Researcher: The starting design is a nanobody against the protein component of ribonuclease P from Pseudomonadota.

Target: MSSRPGVDQRFLDAYRLRKTDEYSSVFAFRRAFKGRFFIAHYRPNELGTARLGVVIAKKLAKRANVRNLLKRIVREQFRKARPALAHHDLVVRLHVPVKMATRAMINDDVVNLLGRFRE

Nanobody: QVQLQESGGGTVQPGGSLKLSCSAAPELIKNLLDMGWFRQAPGQEREFVAGIDFIIDFAYYADSVKGRFTISRDNAMNAVYLQMNSVKAEDTAVYYCAATRRDSVIIPGNDFDYWGQGTQVTVSS

In silico complex, binder last:
């Protein structure tokens, strides 16, 4: 298999919230679970799969490499869990600073939050 | 104890505009995660209208008001505004300001920590 389309292309196109209106629709549903570091907002969809949007506010994680790491952790855990998740549009966003958090603490929080959506 | 205060309600013609405001004490507003507007027409359940998240600075809207209403905030005035444009008869309702604390548990539903007393908006020709 020598073909190399962009890494995560299917994930980005098929399983990702992209438009502001998609994020707005999720927030406007007013359903969420609050974890230690993240809040997972959600809304049922009729698309046959869970989808994910991620928001990491600069004021909570000022360094770009930290924001990219957080996004990668959320996306990887979502990718692993997606087949077992109820079909919701999810927006996972940071709500507290992560200055004193370890990678393990962040990962555990994401796993626990996604677990709330298992069928 | 009144913690959120709505103002700006009144009568407006179809297609017209009206601006609602909701103010909070400075001590309260600095501890909020978000603020928003709900409305309730006679015989109807309270429904979400618009909200703004203070951490990510993101405004969001019910489908019924998208493109017509705009929510905004003014940090200096400790207030959130709902600009209602192109109003319709179905926008007639009591409008409530509501807010969620940053340290509160967000649970499913329209559960908010603080609610205003409401302001009437009537769309009539």
């Amino acid at each position: 298999m020598s073909s190399r389309p962009g890494v995560d292309q299917r994930f980005l196109d098929a399983y990702r919230l992209r438009k502001t209106d998609e994020y707005s629709s999720v927030f406007a549903f007013r359903r969420a679970f609050k974890g230690r570091f993240f809040i997972a907002h959600y809304r049922p969809n009729e698309l046959g799969t869970a989808r994910l949007g991620v928001v990491i506010a600069k004021k909570l994680a000022k360094r770009a490499n930290v924001r990219n790491l957080l996004k990668r952790i959320v996306r990887e855990q979502f990718r692993k869990a997606r087949p077992a998740l109820a079909h919701h549009d999810l927006v996972v966003r940071l709500h507290v600073p992560v200055k004193m958090a370890t990678r393990a603490m962040i990962n555990d929080d994401v796993v626990n939050l996604l677990g709330r959506f298992r069928e | 104890q009144v913690q959120l205060q709505e103002s700006g309600g009144g009568t407006v013609q179809p297609g017209g505009s009206l601006k609602l405001s909701c103010s909070a004490a400075p001590e309260l507003i600095k501890n909020l995660l978000d603020m928003g507007w709900f409305r309730q027409a006679p015989g109807q359940e309270r429904e979400f209208v618009a909200g703004i998240d203070f951490i990510i600075d993101f405004a969001y809207y019910a489908d019924s008001v998208k493109g017509r209403f705009t929510i905004s905030r003014d940090n200096a005035m400790n207030a959130v505004y709902l600009q209602m444009n192109s109003v319709k008869a179905e926008d007639t309702a009591v409008y409530y300001c509501a807010a969620t604390r940053r340290d509160s548990v967000i649970i499913p539903g329209n559960d908010f920590d603080y609610w205003g007393q409401g302001t009437q908006v009537t769309v009539s020709s």

How does it sit?

Modeller: All structures and binding effects here are computed, not measured. Numbering runs sequentially along each chain, without an antibody scheme. In CDR2, binder I56, F58 and Y60 surround target F27, and the two aromatics cover the helix around target S24. Binder D34 and D53 form salt bridges with target R30 and R93, respectively. Backbone hydrogen bonds link binder F54 and I55 to target K59, and CDR3 residues R102 and S104 to target K34.

Researcher: What does G109→Q do in CDR3?

Modeller: The calculation disfavors it. Glutamine, like glycine, only grazes target R30 and R31, while binder R73 ends up near target K59. Repulsion between those positive charges may contribute.

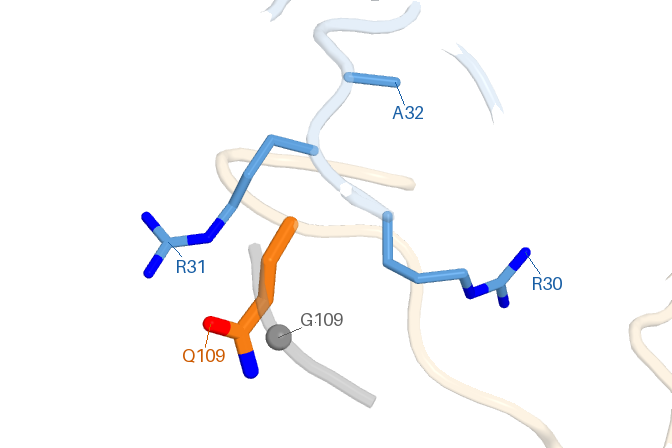
G109→Q (old side chain gray, new orange) near target R30, R31 and A32 (blue), with the old binder laid onto the new pose. Throughout, dashed lines are the polar contacts of just the one model drawn; the text counts only contacts that most of the models share.

Researcher: And I56→Y/D103→S, in CDR2 and CDR3?

Modeller: The modelled interface deteriorates sharply, and the mutant has no reliable placement. Binder I56 lay against target F27 and V55, where tyrosine may be too bulky. D103 only brushed target K34, but either edit could be responsible.

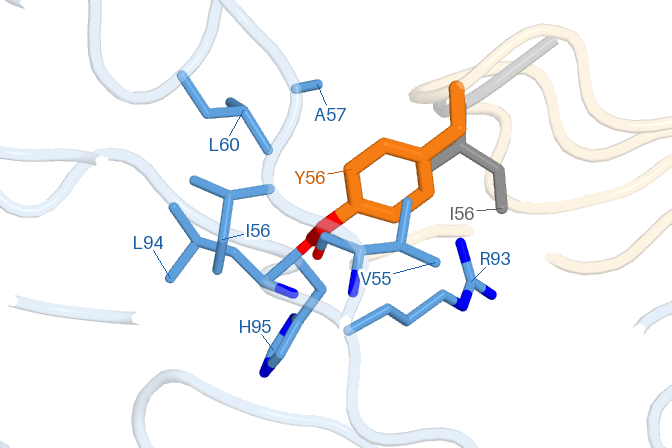
I56→Y among target V55, I56, A57, L60 and R93.

Researcher: What about D103→E alone?

Modeller: A large predicted loss, with no dependable binding geometry. Glutamate keeps the charge and adds one methylene. The aspartate's faint contact with target K34 doesn't explain this; it may instead help shape CDR3.

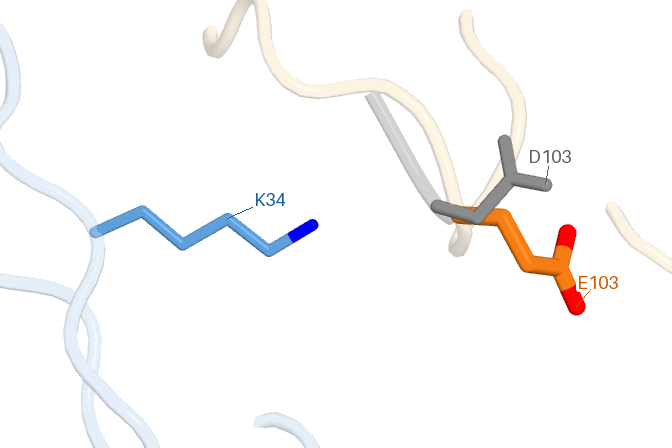
D103→E beside target K34.

Researcher: How does I55→L/I106→W fare?

Modeller: The modelled interaction gets weaker. In CDR2, leucine gives up the backbone hydrogen bond to target K59 and the packing against L60. In CDR3, tryptophan reaches target R30, A32 and H41, where isoleucine had no consistent partner. Binder R73 again approaches target K59. The new packing apparently cannot offset the costs.

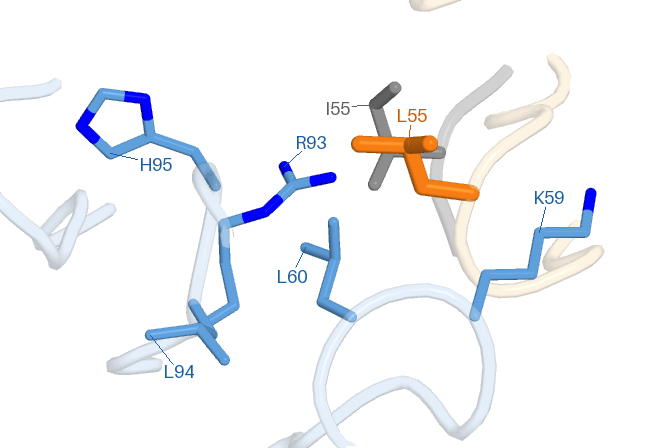
I55→L near target K59, L60, R93 and H95.

Researcher: Take A59→V/S104→D.

Modeller: It is strongly disfavored by the calculation, which cannot place it convincingly. Binder A59, in CDR2, skimmed target S24, and S104 had a backbone hydrogen bond to target K34. Added bulk or added charge might disturb either loop.

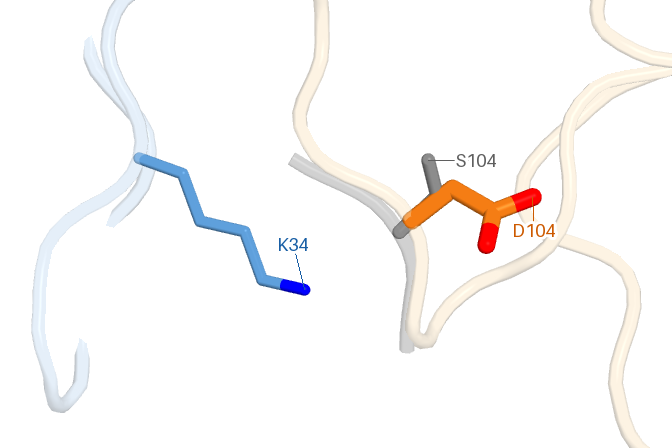
S104→D beside target K34.

Researcher: What happens with I56→L/D103→E?

Modeller: Another large predicted loss, with the pose unresolved. D103→E does this alone, so we learn little about leucine against target F27 and V55.

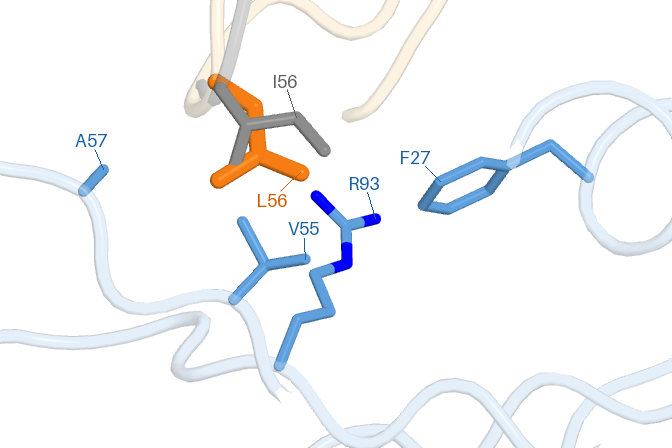
I56→L near target F27, V55, A57 and R93.

Researcher: And T100→I, early in CDR3?

Modeller: The modelled interface deteriorates. Threonine lightly touches target R30, whereas isoleucine keeps no regular contact. Losing a hydroxyl near that arginine is a plausible cost.

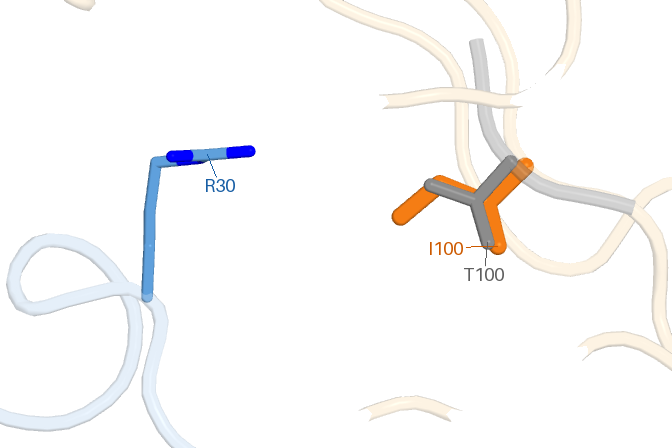
T100→I near target R30.

Researcher: What does I106→F give?

Modeller: The prediction is essentially unchanged. Phenylalanine just reaches target A32, where isoleucine had no lasting contact, which seems too little to matter. The starting design remains the template.

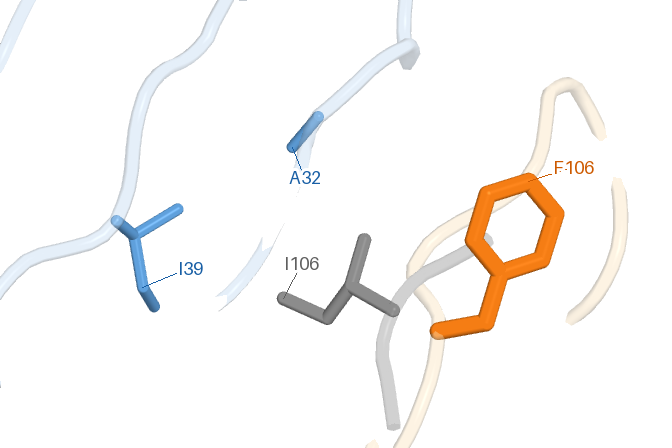
I106→F near target A32 and I39.

Researcher: How about F112→M, late in CDR3?

Modeller: The calculation favors it, and this mutant becomes the template. Methionine makes less contact with target R30 than the ring did, but binder G109 gains a backbone hydrogen bond to that arginine. A flexible side chain may let the loop settle closer.

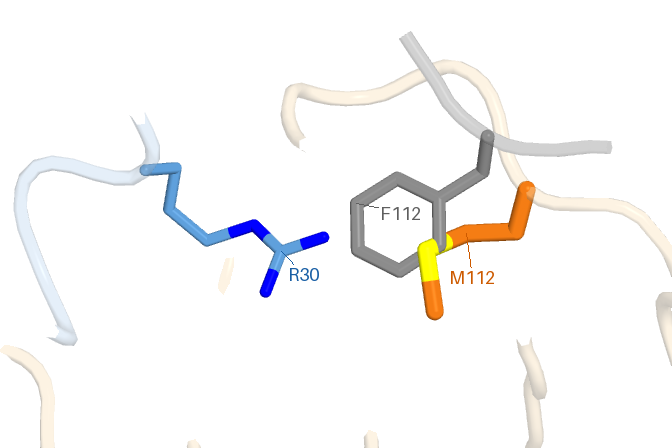
F112→M beside target R30.

Researcher: On that template, what about F58→R/D103→Y?

Modeller: The modelled interaction gets far weaker, with no credible pose. Binder F58 covered target T20, Y23, S24 and F27, a surface that probably suits a ring better than a charge. Yet D103, near target K34, is already sensitive, so the blame cannot be assigned.

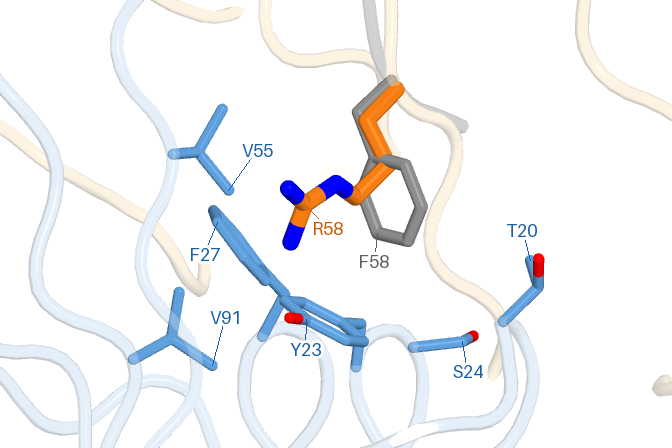
F58→R near target T20, Y23, S24 and F27, with the mutant laid onto the earlier pose.

Researcher: And L33→P/G109→A?

Modeller: A large predicted loss, leaving the placement uncertain. Binder L33, in CDR1, grazed target I39 and R93, and G109 bonded to target R30. Introducing proline and removing glycine both restrict the backbone, so either could distort a loop.

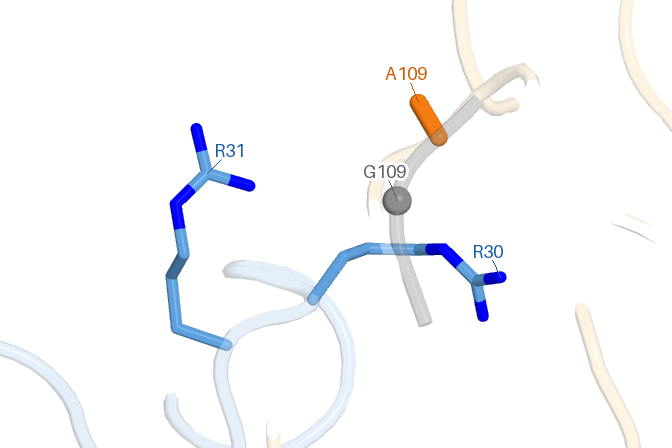
G109→A near target R30 and R31, with the mutant laid onto the earlier pose.

Researcher: What comes of A59→I/Y60→A in CDR2?

Modeller: The calculation strongly disfavors it and finds no trustworthy arrangement. Binder Y60 rested against target S24, F27 and A28 and hydrogen-bonded to R30; alanine cannot replace that ring or hydroxyl. Enlarging binder A59 beside target S24 may also hurt.

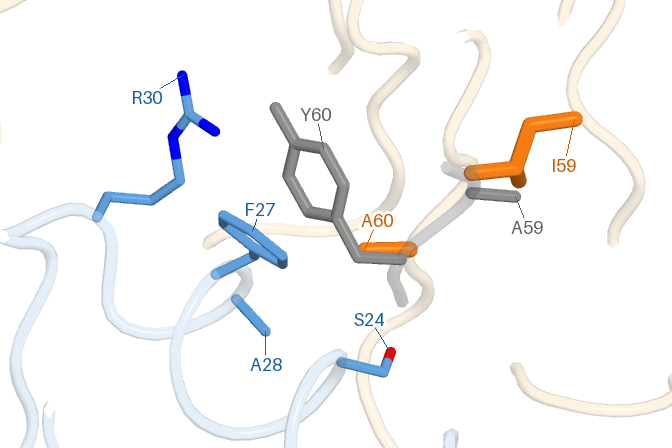
A59→I/Y60→A near target S24, F27, A28 and R30.

Researcher: Consider Y60→D/G109→A.

Modeller: The modelled interface deteriorates severely, with no settled pose. Aspartate could in principle pair with target R30, but lacks tyrosine's surface for covering target F27 and A28. G109→A may separately disrupt the backbone bond to R30.

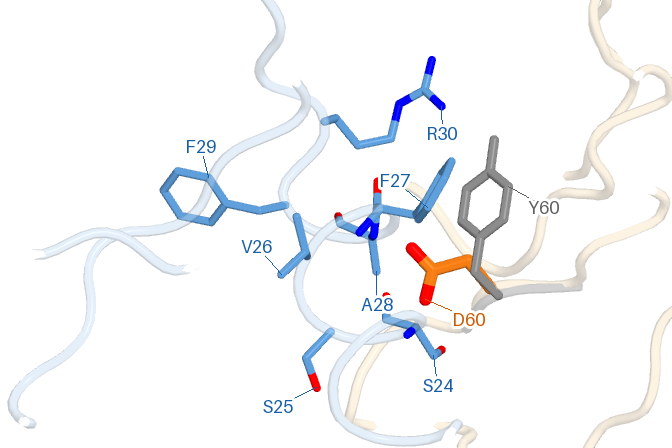
Y60→D near target S24, F27, A28 and R30, with the mutant laid onto the earlier pose.

Researcher: What does I56→L do by itself?

Modeller: It brings a large predicted loss. Leucine still meets target F27 and V55 and adds A57 and R93, so the contacts don't explain it. Isoleucine's particular branching may matter, which would also fit the result for the tyrosine-containing mutant.

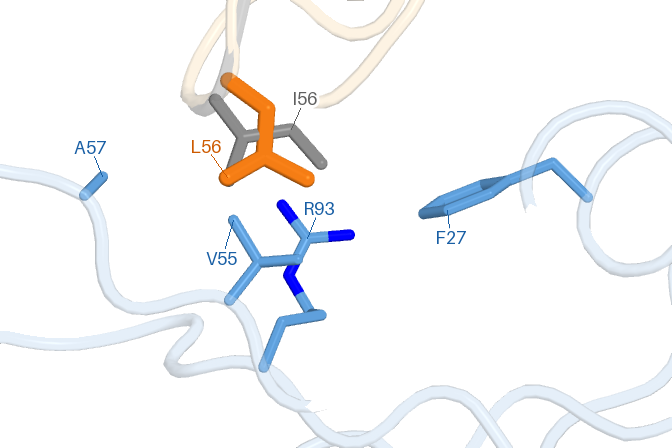
I56→L among target F27, V55, A57 and R93.

Researcher: And I106→E/P108→R in CDR3?

Modeller: The modelled interaction gets stronger, making this the template. Glutamate lies against target F33, where isoleucine had no stable partner. Proline grazed target R30; arginine sits near target R31, an unpromising like-charge pairing. Binder G109 loses its earlier hydrogen bond, but T100 gains one to target R30, I107 nestles against R30, and L33 against target I39. The loop seems to resettle, though neither edit can be credited alone.

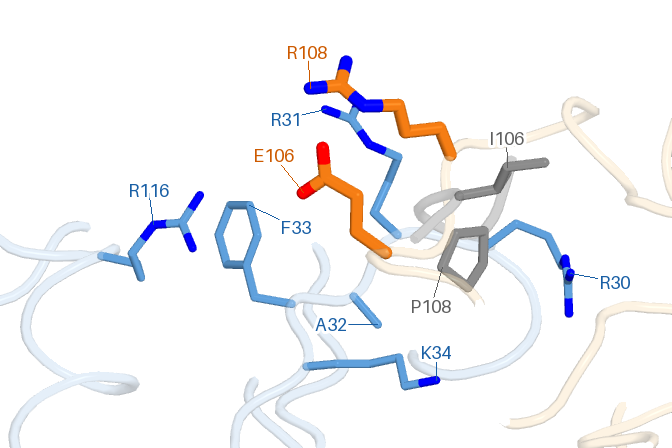
I106→E/P108→R near target R30 to K34 and R116, with the old binder laid onto the new pose.

Researcher: From there, what about V105→L/M112→W?

Modeller: It is heavily disfavored by the calculation, and its position on the target becomes unclear. Binder V105 brushed target K34, and M112 sits against target R30 in this template. Both replacements are larger and might crowd CDR3.

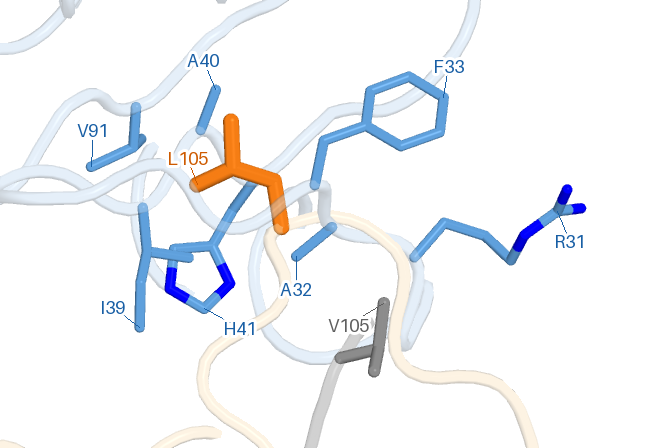
V105→L near target R31, A32, F33, I39 and H41, with the mutant laid onto the earlier pose.

Researcher: How does F54→L/R102→K compare?

Modeller: The modelled interface is about level, so the template stays. Leucine loses the backbone hydrogen bond to target K59, lysine keeps the one to target K34, and binder I56 picks up target A57. These changes may offset each other.

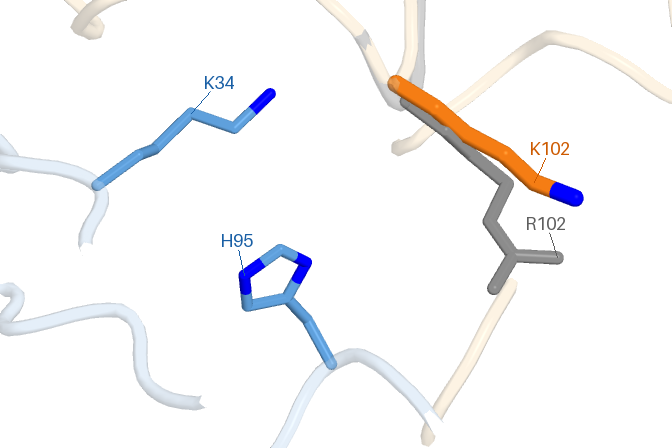
R102→K near target K34 and H95.

Researcher: Which design comes out best overall?

Modeller: The one carrying I106→E/P108→R/F112→M, a large predicted gain over the start, with a confidently modelled interface. In its final model, binder I107 and G109 make backbone-to-backbone hydrogen bonds with target A32 and R30, respectively.

Final design: QVQLQESGGGTVQPGGSLKLSCSAAPELIKNLLDMGWFRQAPGQEREFVAGIDFIIDFAYYADSVKGRFTISRDNAMNAVYLQMNSVKAEDTAVYYCAATRRDSVEIRGNDMDYWGQGTQVTVSS

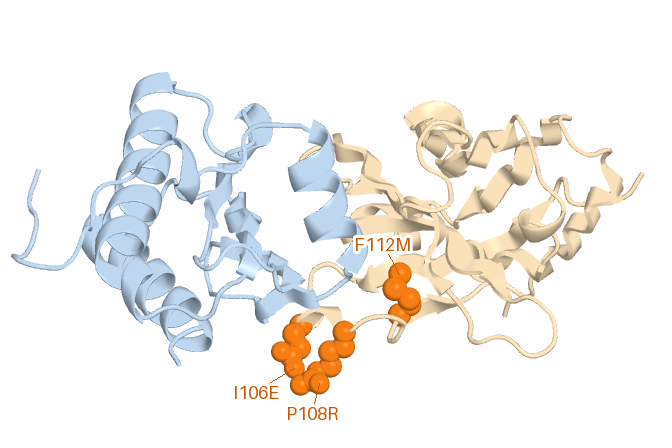
The final complex, with the target pale blue, the binder pale orange and the changed side chains as orange spheres.

Researcher: So what does this target want from a binder?

Modeller: The predictions favor a closely fitted hydrophobic CDR2 around target F27: isoleucine at binder 56, and aromatics at 58 and 60, although those two were only changed in paired edits. Binder I55 supplies packing against target L60. The preferred design keeps acidic D34 and D53 opposite target R30 and R93, and surrounds R30 with binder F48, Y60, T100 and I107.

In CDR3, the predictions favor aspartate at 103, threonine at 100, glycine at 109, flexible methionine at 112, and E106 together with R108, in a loop that follows target R30 to K34 with backbone hydrogen bonds. They argue against adding bulk just to gain contacts, and against assuming conservative edits are safe: I56→L and D103→E each bring a large predicted loss.